Refining a nanobody against a bacterial nucleic acid-binding protein

The target was a bacterial nucleic acid-binding protein: MPTVSNTSPILNLAIVDQLALLRQQFGQIQIPPAVLDELKIDEERPGSHSIQTAITAGWIQVQPVSNQFLVQLLRQTLDGGEAEAISLALELQAEWILLDERDGRKAAKSLDLQVTGVLGVLLRAKESGDLPSLQPVLEELTQNAGFRIAPELLARVLQA

The starting nanobody, numbered sequentially along its chain, was: ELQLVESGGGLVQAGGSLTVSCAASGFSYITLAMGWSRQAPGKERELVAGILKDGTLLYADTVKGRFTISRDNAKNTLYLQMNSLKPEDTAMYYCARKVRDLRRNIVRDYWGQGTQVTVSG

Predicted complex (target, then binder):
Amino acid sequence: MPTVSNTSPILNLAIVDQLALLRQQFGQIQIPPAVLDELKIDEERPGSHSIQTAITAGWIQVQPVSNQFLVQLLRQTLDGGEAEAISLALELQAEWILLDERDGRKAAKSLDLQVTGVLGVLLRAKESGDLPSLQPVLEELTQNAGFRIAPELLARVLQA
Amino acid sequence: ELQLVESGGGLVQAGGSLTVSCAASGFSYITLAMGWSRQAPGKERELVAGILKDGTLLYADTVKGRFTISRDNAKNTLYLQMNSLKPEDTAMYYCARKVRDLRRNIVRDYWGQGTQVTVSG
């Protein structure tokens, strides 16, 4: 079953050297062209090398969105990466879509898509043993990637 | 096949109002989103308004406050009420649906043939 990702989950995991968790949990990741553009992998940014390697190795794949009606509709309230990712997920009948931002997650859920994100990936990795501890990675996310976590969600994730 | 037929277009003076409608016929479909796009001569088709499956209404910035999208599920009909019309609103108006086709188990878009709205003055 296909898995589609927005920019934020890929970028944040790459910055903290945990991009491989996406391959381990989902096998292949589909991204629309707008997400590829937002990743800016041809610039020397933190995480760009591992993202480029994933694309070259073929487990992150760029897939165009065939029909633009929903993309145009969603762009009224969401950024281009989110709008394309949600539309692509529907076209591919994806099992999962990875989204971190509140409005994008809400829109995807209203369209009956299963949604996860960076925190869900990390929590699953801890439970499976692929990640020994959450706290160092979460600290790196907030400090180095600028990732914001709601305090009540952070407390729940650290108790797991 | 799902079929979409627009009606209600015509000529209207600037500042006036017009309602276009789109009747849908067919079965074995789940509608994921529906709405209106428009295409002016020499321009690309652009979004006007839409309704998501959960009832969320979305509008292009160029029509917010002037256009209202609505639906009548019993008649399987989509409406666009256009108020305060401007010459820039002149276009062919198309209704569209993104659906899950239950017979083929695929997701695809359907479009009507369009109805012309012309705003003079």

All structures and binding outcomes below were predicted by computer, and none was measured.

Round 1. The first substitutions, L32M/M34I/G35I, fell in the binder's CDR1, where L32 grazed target L90 and L111, and M34 and G35 grazed target F69. The variant underperformed the starting design in silico by a wide margin. It could not be placed reliably on the target. The branched isoleucines may have crowded F69 or disturbed the nanobody's fold, but no single substitution could be blamed.

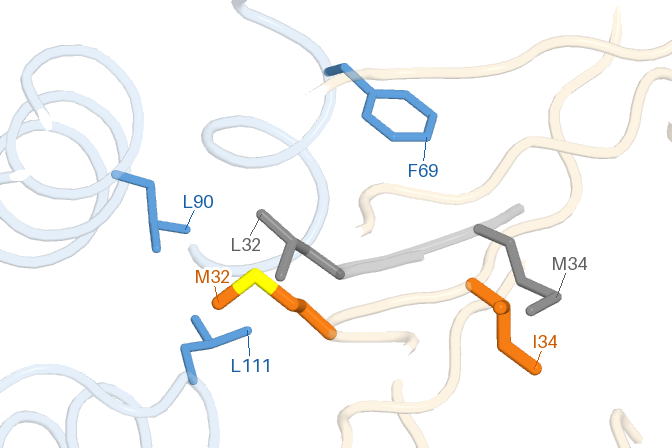
L32M/M34I beside target F69, L90 and L111, with old side chains in gray, new ones in orange and target residues in blue. In every panel, a dashed line is a polar contact in that particular model; the text goes by what most predictions agree on, which may be fewer bonds.

Round 2. R100L replaced a CDR3 arginine that only brushed target Q93. This outperformed the starting design in silico and became the current lead. Leucine touched Q93 just as lightly, but elsewhere binder L52 met target L111, binder D54 gained hydrogen bonds to target S110, and binder L47 lost a backbone hydrogen bond to target Q72. The benefit was probably indirect, through a small shift in how the nanobody sat.

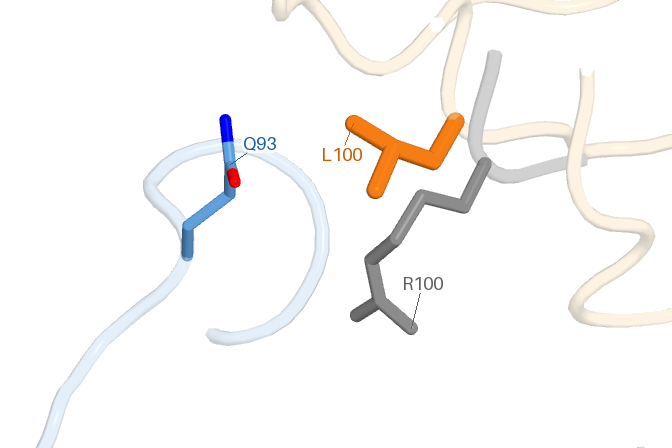
R100L beside target Q93.

Round 3. L32Y put an aromatic ring in CDR1, where leucine lightly contacted target L90 and L111. In silico, it greatly underperformed the current lead. No dependable binding arrangement emerged, so contacts could not explain the result. The larger ring may have been hard to accommodate among the binder residues then surrounding it.

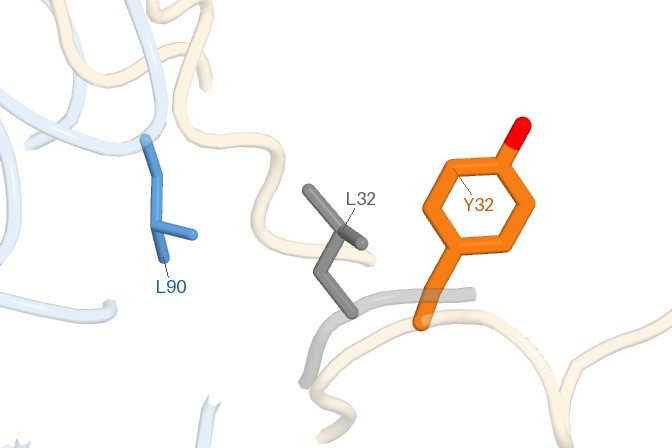
L32Y, laid onto the earlier design's pose, near target L90.

Round 4. L32Y/K98N/L100R combined the tyrosine with two CDR3 substitutions. Binder K98 had rested against target L70 and formed a salt bridge with target E91, while L32 skimmed target L90 and L111, and L100 skimmed target Q93. The combination underperformed heavily in silico. Its position on the target was uncertain, and because it included round 3's substitution and reversed round 2's, it revealed little about asparagine at 98.

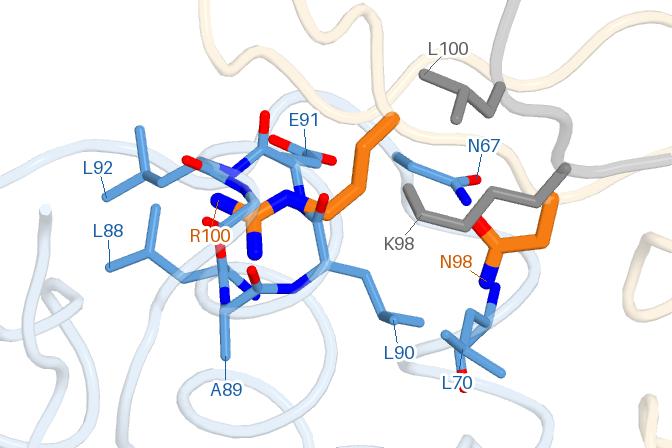
K98N/L100R, laid onto the earlier design's pose, near target N67, L70, E91 and Q93.

Round 5. D54N removed the charge from a CDR2 aspartate that lay against target S110 and hydrogen-bonded to it, including backbone to backbone. The variant underperformed the current lead in silico. Asparagine stayed against S110 but lost the hydrogen bonds. Since the two side chains are almost the same size, the carboxylate may have helped position this loop against the serine.

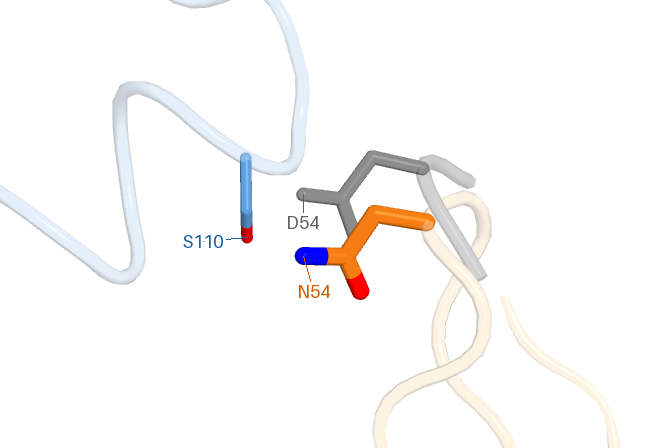
D54N beside target S110.

Round 6. G50N added a side chain to a CDR2 glycine in marginal contact with target L73. It underperformed by a large margin in silico, and no convincing complex was predicted. Glycine probably left room for the target helix to approach, whereas asparagine would have pushed a polar amide toward a hydrophobic leucine.

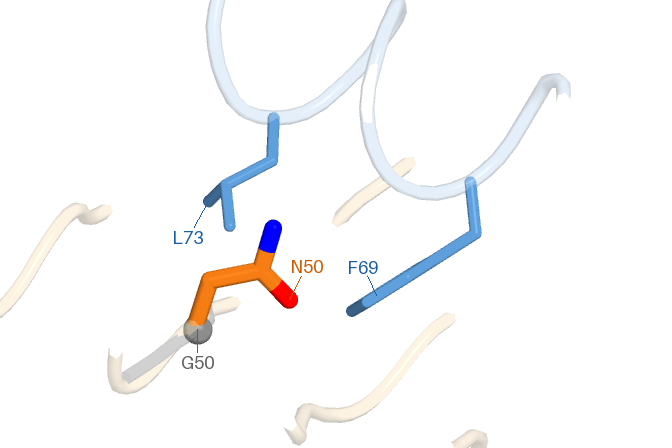
G50N, laid onto the earlier design's pose, near target F69 and L73.

Round 7. L58R exchanged a CDR2 leucine, which sat against target L73, for arginine. The result greatly underperformed the current lead in silico. Without a trustworthy placement, there were no new contacts to interpret. One possibility was that arginine's broad guanidinium group fitted poorly beside the target helix in this design.

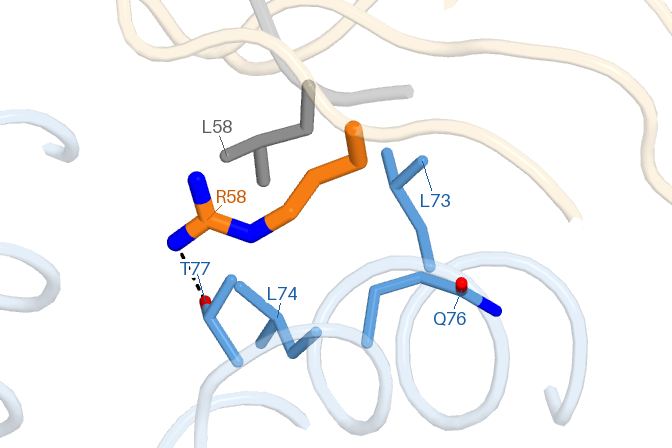
L58R near target L73, L74, Q76 and T77.

Round 8. L32N/G35A/L100A altered lightly engaged positions in CDR1 and CDR3: L32 beside target L90 and L111, G35 beside target F69, and L100 beside target Q93. In silico, the trio underperformed severely. Its binding mode remained unresolved. A small polar group facing leucines, or added bulk near F69, could have been responsible, but these effects could not be separated from that of L100A.

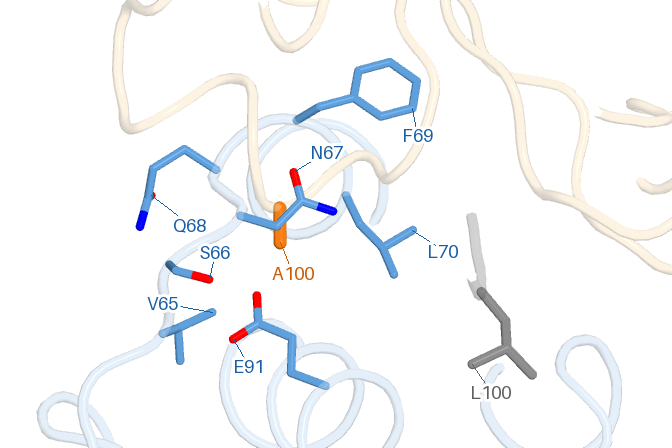
L100A, laid onto the earlier design's pose, with target V65 through L70 and E91.

Round 9. L52Y enlarged a CDR2 leucine nestled against target L74 and L111. The variant underperformed in silico. Tyrosine kept those neighbors and also reached target L73 and S110, so lost contact did not explain the outcome. This mostly hydrophobic patch may have suited the shape of leucine better than a rigid ring with a polar tip.

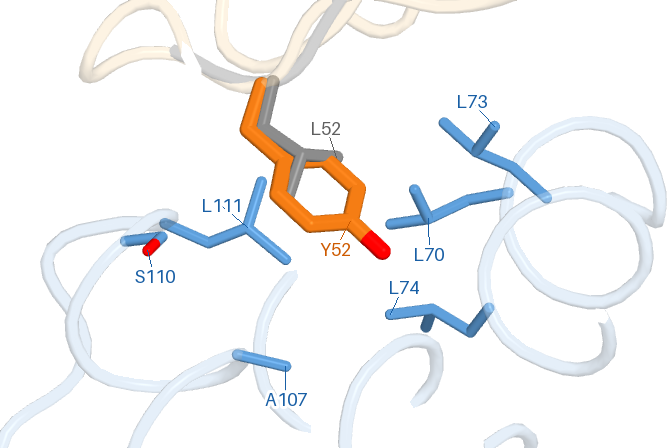
L52Y among target L73, L74, S110 and L111.

Round 10. K98D reversed the charge of the CDR3 lysine that touched target L70 and paired with target E91. It outperformed the current lead in silico and was carried forward with R100L. Aspartate gave up the salt bridge but kept L70, and it both contacted and hydrogen-bonded to target N67. Binder D109 gained a backbone hydrogen bond to N67 too, while binder L52 traded target L111 for L73 and binder D54 lost its hydrogen bonds to target S110. A shorter side chain may have let CDR3 settle against the N67 loop, outweighing those losses.

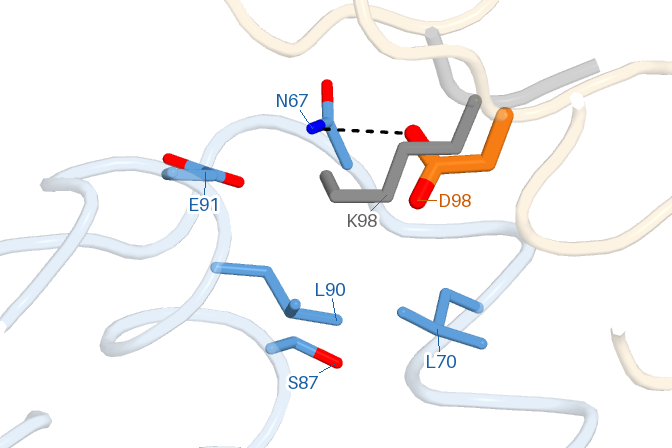
K98D near target N67, L70 and E91.

Round 11. L32Y/M34Q/L58K spanned CDR1 and CDR2. Binder L32 and M34 had only glancing contact with target L111 and F69, respectively, while L58 leaned on target L73. Together the substitutions outperformed the current lead in silico, and all were kept. Y32 now fitted against target L90 and L111, Q34 still just reached F69, and neighboring binder A33 came to rest on F69. K58 lay along target L73 and Q76 and hydrogen-bonded to target T77. Lysine's slender chain plausibly preserved hydrophobic contact while delivering a polar tip, in a space that may not have suited arginine. The contrast with round 3 suggested that tyrosine depended on its context, although the enabling substitution was not isolated.

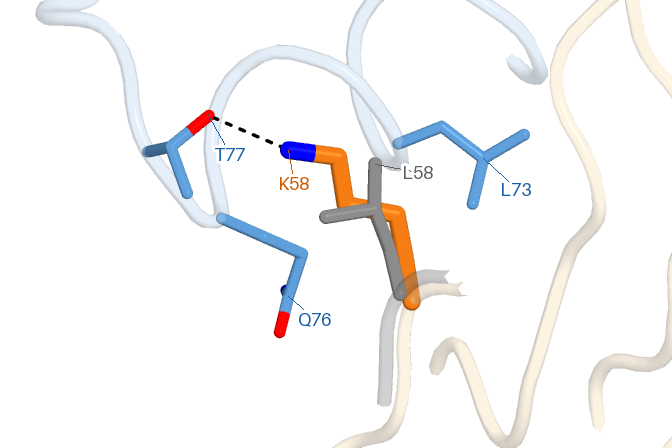
L58K beside target L73, Q76 and T77.

Round 12. T31V/L57P/D98H made a substitution in each CDR. Binder T31 and L57 had no persistent contact with the target, and D98 by then rested only on target L70. Outperforming the current lead in silico, this variant took its place. V31 and P57 also lacked steady contacts, and H98 retained L70. Binder A33, L52 and K58 lost their packing with target F69, L73 and Q76, respectively. The contacts therefore did not explain the gain, which might have come from a change in loop shape or stiffness.

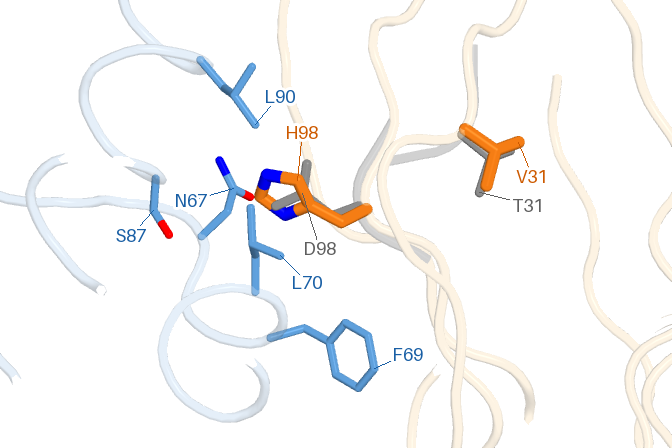
D98H/T31V with target N67, F69, L70, S87 and L90.

Round 13. Q34Y/L52V/K53E changed a CDR1 glutamine that brushed target F69, a CDR2 leucine that pressed against target L74, and the adjacent lysine, which formed a salt bridge with target D112. The set underperformed in silico. Y34 remained at the edge of F69, V52 contacted target L73 and L111 instead of L74, and binder K58 regained target Q76. E53 placed a negative charge close to D112. Turning attraction into repulsion was the likeliest cause, though it was not tested alone.

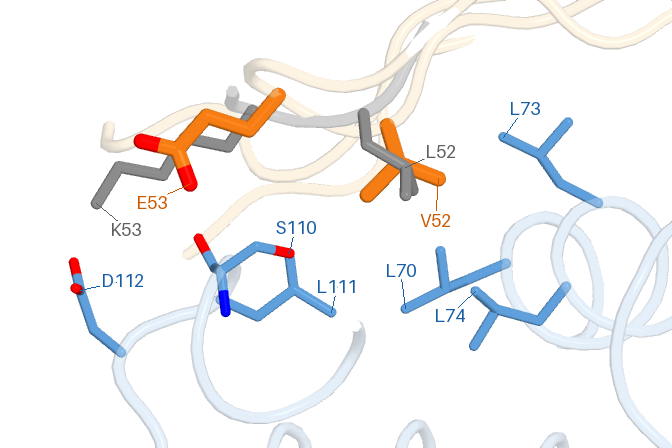
L52V/K53E near target L73, L74, L111 and D112.

Round 14. V107A trimmed a CDR3 valine that sat against target L90 and E91 and made a backbone hydrogen bond to target N67. The variant underperformed the current lead sharply in silico. Alanine kept only faint contact with those residues, and new contacts from binder L52, K58 and H98 did not compensate. Valine's branched side chain probably filled space beside L90 and helped hold the backbone toward N67.

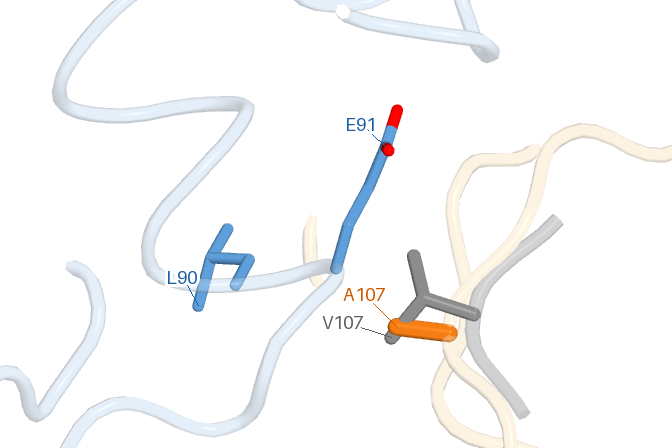
V107A beside target L90 and E91.

Round 15. D54Y/A96I/D109I introduced larger, more hydrophobic residues in CDR2 and CDR3. Binder D54 had touched target S110, and A96 target F69. Binder D109 had lain against target N67 and F69, with a backbone hydrogen bond to N67 and hydrogen bonds to the backbone of target Q68 and F69. In silico, the variant greatly underperformed. The new residues kept the same packing partners, but the hydrogen bonds at 109 disappeared. Binder V107 also lost its bond to N67 and framework W111 its contact with F69, although binder H98 gained a hydrogen bond to N67. Loss of the polar network seemed a likely cause, with crowding by I96 another possibility.

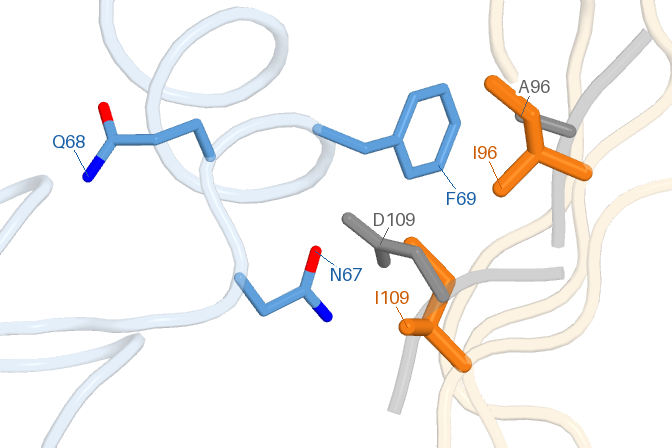
D109I/A96I near target N67, Q68 and F69.

The best design overall came from round 12 and far outperformed the start in silico. It carried T31V/L32Y/M34Q/L57P/L58K/K98H/R100L, and its interface was predicted with confidence.

Its sequence was: ELQLVESGGGLVQAGGSLTVSCAASGFSYIVYAQGWSRQAPGKERELVAGILKDGTPKYADTVKGRFTISRDNAKNTLYLQMNSLKPEDTAMYYCARHVLDLRRNIVRDYWGQGTQVTVSG

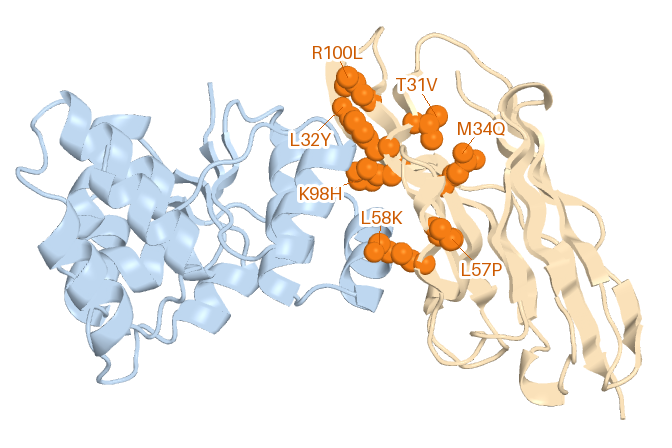
The whole final complex, with the target in pale blue, the binder in pale orange and side chains that differ from the start as orange spheres.

The predictions favored a binder that covered the target's hydrophobic helical surface with well-fitted side chains. Binder L47, A96 and W111 surrounded target F69, with L47 also reaching Q72, L73 and Q76. Binder L52 met target L74, Y32 covered L90 and L111, and V107 met L90 and E91. Single substitutions supported medium-sized aliphatic residues at 52 and 107, glycine at 50, and leucine over arginine at 100. At 98, aspartate and histidine both kept contact with target L70, and lysine's salt bridge appeared dispensable.

Around that surface, the predictions favored matched polar groups: binder K53 opposite target D112, D54 beside S110, K58 reaching T77, D109 bonding to the target's N67 to F69 segment, and N105 bonding to Q93. They disfavored asparagine at 50 or 54, tyrosine at 52, arginine at 58 and alanine at 107. Combined substitutions argued, less directly, against enlarging G35, placing an acid at 53 or making 109 hydrophobic. Tyrosine at 32 was favored only alongside other substitutions, so its predicted value depended on the rest of the binder.